# Designing a minibinder against a bacterial JAB domain

The site on this bacterial JAB domain-containing protein is built largely from β-strands rich in hydrophobic residues, with helices and loops around them. It poses a double chemical problem: a binder must satisfy backbone hydrogen-bonding groups while fitting its side chains among the target's. Nothing was measured in the lab, so every structure and outcome here is a computed prediction.

Target sequence: MLFIELISLGTINATLVEPMEVFSLALQKRAVKIMLCHNHPSGELTPSENDKNLTDRLIQVGIIVNTHVIDHLIISDKSYLSFANTGLLQELEKSTKYVPKYVLEQRLKKEAAEIAKRNEKIEIAKNLKRKGIDTGTIADSTGLTIEEVEKLRVKNK

Starting binder, 79 residues: MRVIASNEVELVRRDGSRVVLRPVLSAIDDRRLRFSARLDGVERAAIEYDRPYDPDAPPQFLMLVDDDFELPGFPDVPR

The predicted pose of the binder on its target:
Amino acid sequence: MLFIELISLGTINATLVEPMEVFSLALQKRAVKIMLCHNHPSGELTPSENDKNLTDRLIQVGIIVNTHVIDHLIISDKSYLSFANTGLLQELEKSTKYVPKYVLEQRLKKEAAEIAKRNEKIEIAKNLKRKGIDTGTIADSTGLTIEEVEKLRVKNK
Amino acid sequence: MRVIASNEVELVRRDGSRVVLRPVLSAIDDRRLRFSARLDGVERAAIEYDRPYDPDAPPQFLMLVDDDFELPGFPDVPR
Repeated sequence: MLFIELISLGTINATLVEPMEVFSLALQKRAVKIMLCHNHPSGELTPSENDKNLTDRLIQVGIIVNTHVIDHLIISDKSYLSFANTGLLQELEKSTKYVPKYVLEQRLKKEAAEIAKRNEKIEIAKNLKRKGIDTGTIADSTGLTIEEVEKLRVKNK
Repeated sequence: MRVIASNEVELVRRDGSRVVLRPVLSAIDDRRLRFSARLDGVERAAIEYDRPYDPDAPPQFLMLVDDDFELPGFPDVPR
């Protein structure tokens, strides 16, 4: 499915689209992905700060509502710029400028839990290595790679 | 009708096949705009607005797509 909607009227008092209006429309149309597109009349493709701020805001809301911004295209009569192809989309995805505080806290808790889980696996692997169990068995049991297990330092009693 | 901006962008579907997206912004006349999108030369969507083109405030368009299109390196978001 491909559906098009105007999110800016291009007037002097251009109505900036509120993110929730964008995603309400996406939900109404049962879209799971969105893409932004506009032109620069000059032919210059460099994204403006407004382009980046709008895209950043929509990315962050899209993550929350599970309707993802997959690209932002700036087109001209000669060429185009893709935020995704240039790495700018990925850079904006890491921005915290528009991320709600509770979302940031959830991300930090998830990261801490993953680190703790990995540290637990490492301690199990060290104990098994100390007991003389082979690297292949340790890797299979803990989910660590063979290389990771080989790098572990253990002390004998 | 005058084409204001257009180009061709290659997209990848989930099955790995490629499709060419061609967004086109046009002035129908001095009071109306048309934005359209073609996939592999076939127009799939178009919209008209009763607004003149203003180069000092160029329009922005939202394209809504289904799950058939691959995320181009969209990290860390579960599906």

In the starting model, the binder's sixth strand, around residues 59–65, paired with two target strands, one including F3 and E5 and the other K33, M35 and C37. Every edit was made to the binder, and each trial was built on and compared with the current lead, initially this design.

## 1. N7W and P55N

Both edits fell in binder loops. N7 hydrogen-bonded to the backbone of target S79 and lay against S79 and Y80, while P55 rested on target P41. The variant was predicted to bind worse and was dropped. It could not be placed reliably on the target, so its contacts are unknown. Tryptophan may have been too bulky, or removing proline may have loosened the loop.

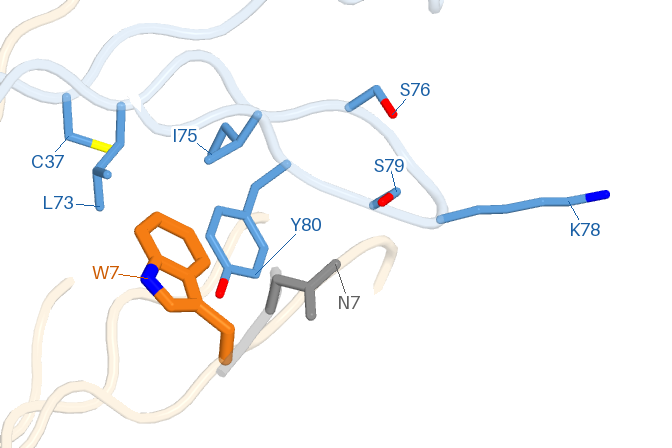
N7W near target S79 and Y80, with the old side chain in gray, the new one in orange and target residues in blue. Throughout, dashed lines are the polar contacts of just the one model drawn; only those that persist from model to model count as bonds in the text.

## 2. A57Q and F61S

Loop residue A57 touched target G10 and T11. F61, in the sixth strand, packed on target L6 and shared a backbone hydrogen bond with C37. This pair came out behind in the prediction, with no dependable bound model. Serine cannot fill the space of a phenyl ring, which is a plausible cause, though A57Q may have contributed.

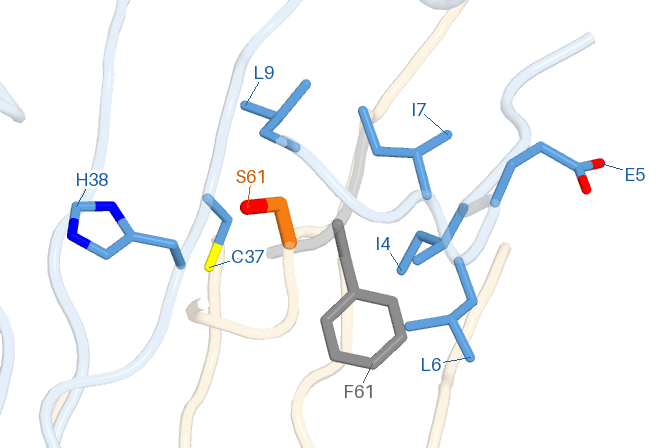
F61S beside target I4, L6 and C37.

## 3. M63R and R79E

M63, midway along the sixth strand, met target M35 through both backbone and side chain. The binder's terminal R79 had no lasting target contact. Predicted binding weakened sharply, and the binder's position became uncertain. M63R is the likelier cause, since it put a charge where a nonpolar side chain had been packed.

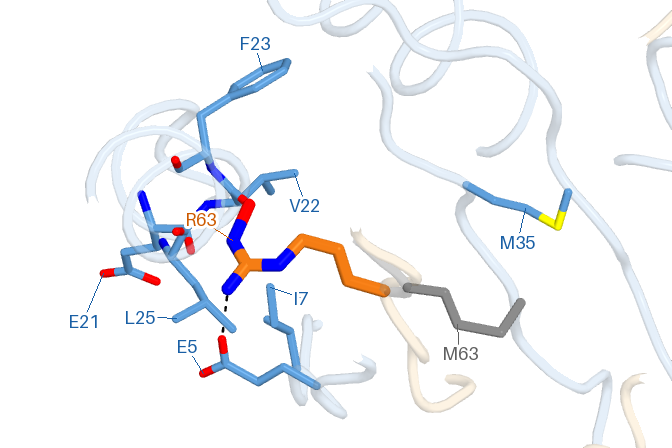
M63R with target E5, I7, V22 and M35.

## 4. S36T, A45L and G73S

A45, in the fifth strand, sat against target L2, F3 and I4. S36, in the fourth, grazed target I4, and loop residue G73 grazed target Q90 and E93. The variant ranked worse in the prediction, leaving the starting design as the current lead. No trustworthy complex emerged. Leucine may have crowded a spot suited to alanine, but all three edits added bulk.

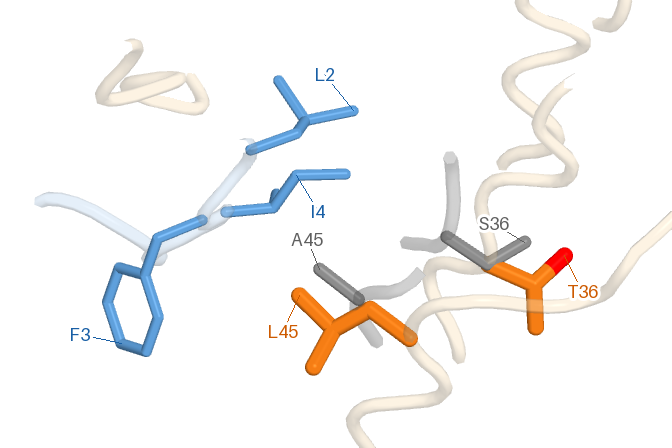
A45L and S36T near target L2, F3 and I4.

## 5. F61Y and L62V

F61 lay on target L6, while its strand neighbor L62 paired with the backbone of target E5 and packed on I7, V22 and I34. Predicted binding was essentially unchanged, and the edits were not kept.

The contacts nevertheless moved. Y61 paired with target I7, hydrogen-bonded to D51 and touched L9, H38, L54 and H72. V62 packed on target I4 and C37 and took over the backbone bond to C37. The strand appears to have slipped by one residue, exchanging one fit for a comparable one.

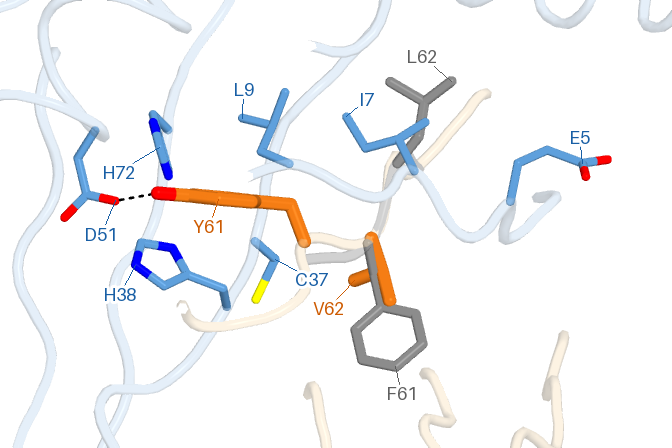
F61Y and L62V among target I7, C37, H38, D51 and H72.

## 6. P59A and Q60M

At the start of the sixth strand, P59 only brushed the target, including N39. Q60 paired with the backbone of target I7 and S8 and touched S8 and H38. Together the edits were predicted to strengthen binding, and the variant became the current lead.

A59 formed backbone hydrogen bonding with target N39. M60 kept the strand pairing and packed on target I7, I12, H38 and L54. Either could explain the gain: alanine supplies the backbone NH that proline lacks, and methionine suits mostly nonpolar neighbors better than glutamine does.

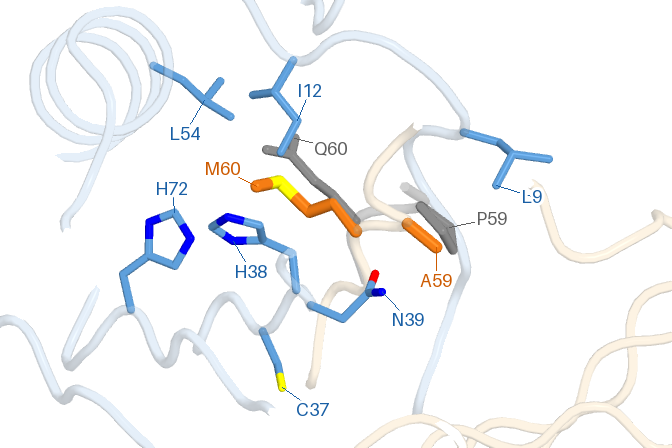
Q60M and P59A with target I12, H38, N39 and L54.

## 7. N7R, P58V and M63I

N7 hydrogen-bonded to the backbone of target K78 and S79. Loop residue P58 bonded to target G10 and touched I12 and P41, while M63 packed on target L2 and M35. The combination was predicted to bind worse and was set aside.

R7 retained only a contact with target Y80, whereas V58 and I63 kept their predecessors' partners. The lost hydrogen bonds, a more flexible loop or the branched shape of isoleucine could have mattered, but the contacts single out no cause.

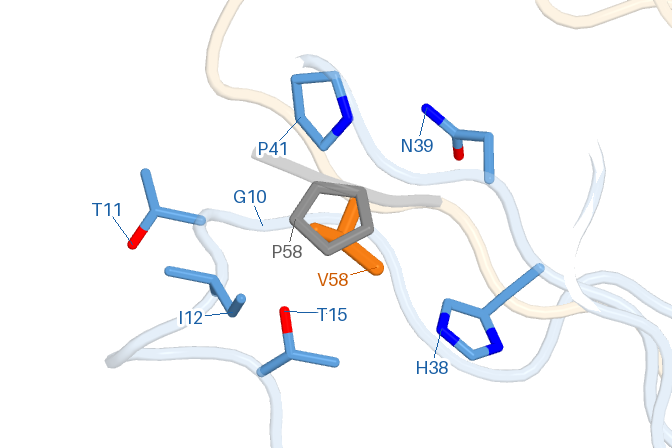
P58V near target G10, I12, H38 and P41.

## 8. Y49F and V65I

Y49, in the fifth strand, packed on target L6 and hydrogen-bonded to its backbone. V65, at the end of the sixth, paired with and leaned on target K33. These conservative edits came out behind in the prediction.

Lacking a hydroxyl, F49 lost the bond and moved to target L9. I65 added a backbone bond to target V32 but found no new packing partner, and binder N7 lost its hold on target S79. These small losses may have outweighed the gains.

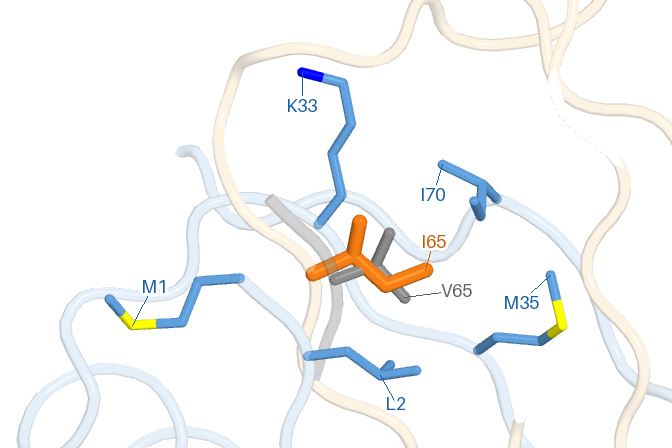
V65I beside target L2, K33, M35 and I70.

## 9. P55W and L71F

These loop residues sat at the margins, P55 just reaching target P41 and L71 just reaching target I70. The larger side chains were predicted to weaken binding, so the current lead stood.

F71 packed on target V69, I70 and L89, but W55 found no stable partner. Binder Y49 also lost its bond to target L6, and binder R51 left target L9. Both replacements of P55 came in variants that fell behind, so proline may help shape this loop.

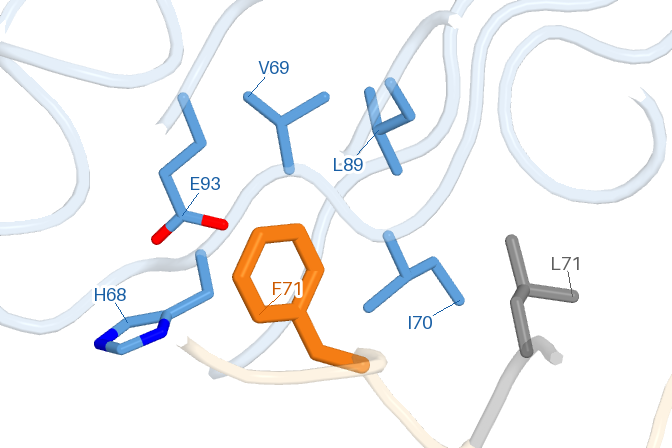
L71F near target V69, I70 and L89, with the old binder superimposed on the new pose.

## 10. N7A and V65F

N7 still bonded to the backbone of target K78 and S79, and V65 packed only on target K33. Predicted binding improved greatly, and this variant became the current lead.

F65 spread across target K33, I34, M35 and I70, with backbone bonds to V32 and K33. The ring probably covered nonpolar surface that valine and isoleucine could not reach. A7 touched only target Y80, but new hydrogen bonds joined the backbone of binder I4 to target D77 and that of binder E8 to target Y80. Alanine may have let this segment settle where tryptophan and arginine would not. Neither edit was tested alone.

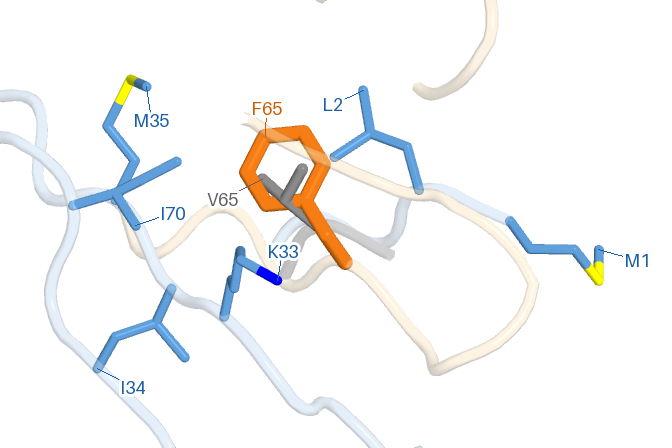
V65F with target K33, I34, M35 and I70.

## 11. M60F and F65L

M60 packed on target I7, I12, H38 and L54, and F65 on target K33, I34, M35 and I70. The prediction placed this variant about level with the current lead, which was retained.

F60 kept target H38 and L54 but lost the backbone pairing with I7 and S8. L65 kept its backbone bonds and packed on target L2 and K33. The contacts do not explain why these losses cost so little, but the result suggests that position 65 need not be aromatic.

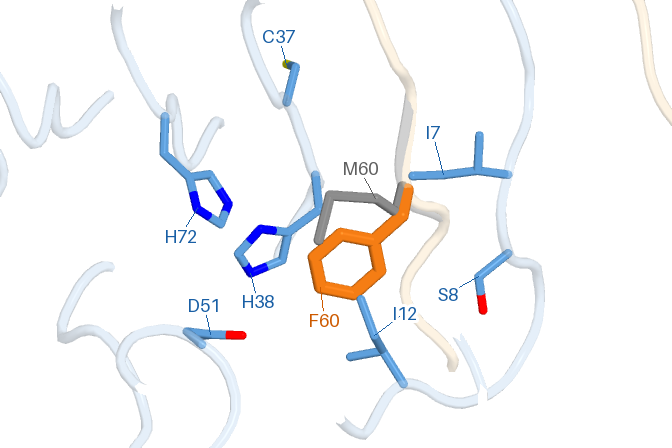
M60F near target I7, S8, I12 and H38.

## 12. F61E, L64P and F65Q

All three edits lay in the sixth strand. F61 packed on target L6, and F65 on target K33, I34, M35 and I70. L64 paired with the backbone of target F3 and nestled among F3, A26, K29, A31 and I34. The variant ranked far worse in the prediction and had no credible bound arrangement. Proline removes a backbone NH and distorts strands, while glutamate and glutamine are poor partners for nonpolar surfaces, so any of the three could have been responsible.

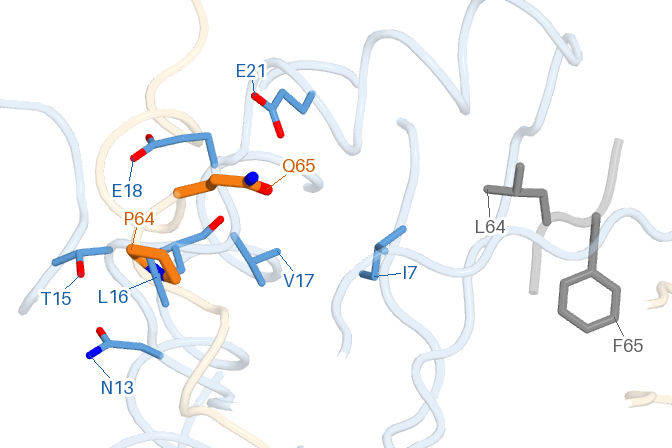
L64P and F65Q, overlaid on the earlier design's pose, with target I7, L16, V17 and E21.

## 13. I4L, M63L and V77R

I4, in the first strand, shared a backbone bond with target D77. M63 paired with and packed on target M35, and V77, near the binder's end, skimmed target N66. This set came out ahead in the prediction and was carried forward as the current lead.

L4 kept its bond, L63 packed on target L2 as well as M35, and R77 made no persistent contact. Binder L62 and L64 both reached target L25, and binder L11 reached target I70. The strand may have seated more snugly, though no single edit can be credited.

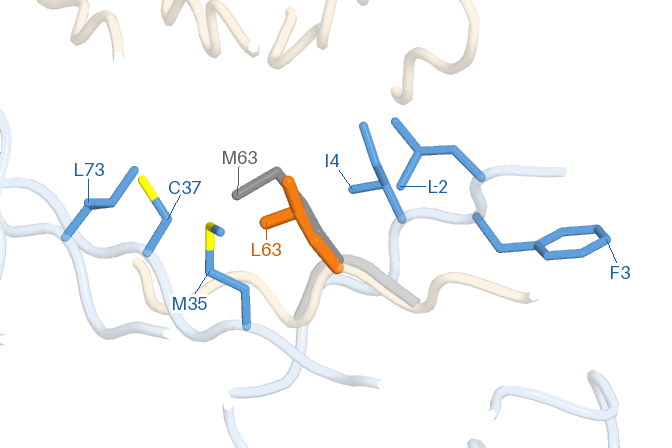
M63L among target L2, I4, M35 and C37.

## 14. A45I and L62Y

A45 faced target L2, F3 and I4, and L62 packed on target I7, V22, L25 and I34. Enlarging both was predicted to weaken binding, and the variant was discarded.

Both new residues kept those partners, and Y62 even hydrogen-bonded to the backbone of target V22. However, binder L11, P23 and R44 lost contact with target I70, L73 and L2, respectively. The added bulk may have pushed neighboring strands away, consistent with the earlier A45L variant.

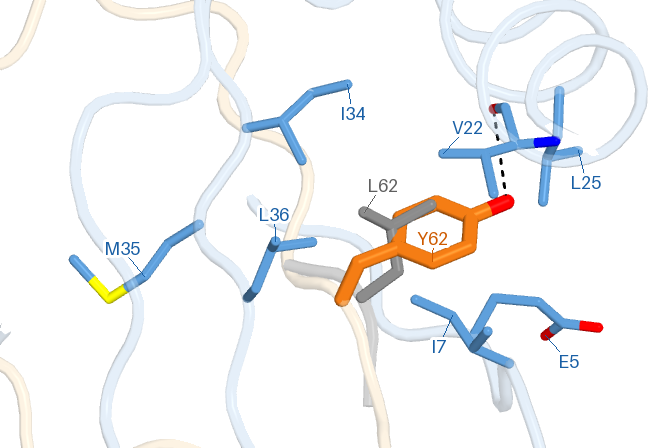
L62Y with target I7, V22, L25 and I34.

## 15. D56S and F69Y

D56 lay just within reach of target P41. F69, also in a loop, packed on target I70 and hydrogen-bonded through its backbone to K33. The variant was predicted to bind worse and was not kept.

S56 had no regular contact, and Y69 only grazed target K33 and I70. Binder R77 gained a salt bridge to target E93, but packing on target I12 and L73 was lost elsewhere. The tyrosine hydroxyl may have been unwelcome beside nonpolar I70.

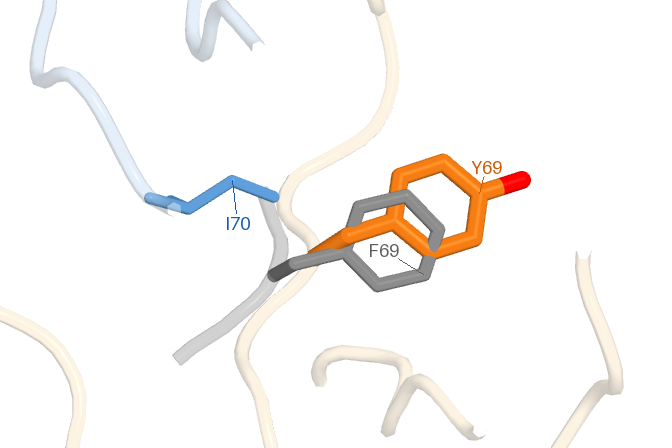
F69Y next to target I70.

## 16. L63M and P72S

L63 packed on target L2 and M35, and loop residue P72 on target I70, A84 and L89. Predicted binding hardly moved, and the current lead stayed.

The restored M63 kept target M35 but lost L2, while S72 had no consistent partner. A new salt bridge between binder E70 and target K33 may have compensated. The result cautions against attributing the gain in trial 13 to M63L alone.

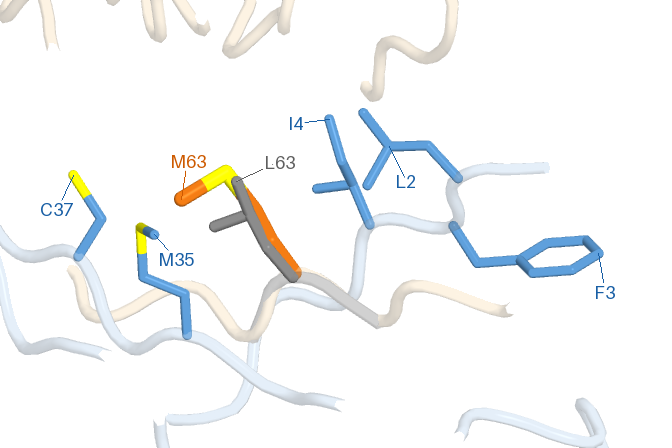
L63M near target L2, I4 and M35.

## The best design

The design from trial 13 was best overall, carrying I4L, N7A, P59A, Q60M, M63L, V65F and V77R. It was predicted to bind far better than the start, with a confidently modelled interface.

Final sequence: MRVLASAEVELVRRDGSRVVLRPVLSAIDDRRLRFSARLDGVERAAIEYDRPYDPDAPAMFLLLFDDDFELPGFPDRPR

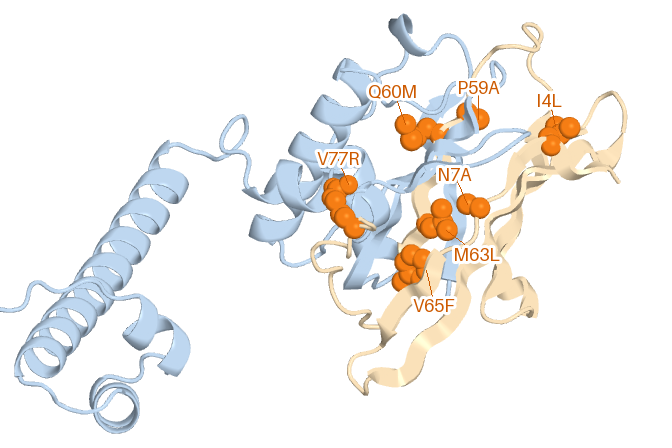
The final complex, with the target in pale blue, the binder in pale orange and side chains that differ from the start as orange spheres.

## What the predictions favor

The predictions favor an unbroken, hydrophobic binder strand at 59–65, paired with the target's backbone on both sides. Position 59 appears to want a free NH for target N39. Methionine at 60 suits target I7, H38 and L54, and phenylalanine at 61 suits target I4 and L6. Leucines at 62 and 64 fit the surface around target L25 and I34. Leucine or methionine serves at 63 against target M35, and phenylalanine at 65 reaches target M35 and I70, with leucine a possible alternative.

Around that strand, the models favor alanine at binder positions 7 and 45, proline at 55 and phenylalanine at 69. They argue against charge or proline within the strand, serine at 61, and extra bulk at 45 or 62. Because edits always came in groups, each of these preferences remains an inference.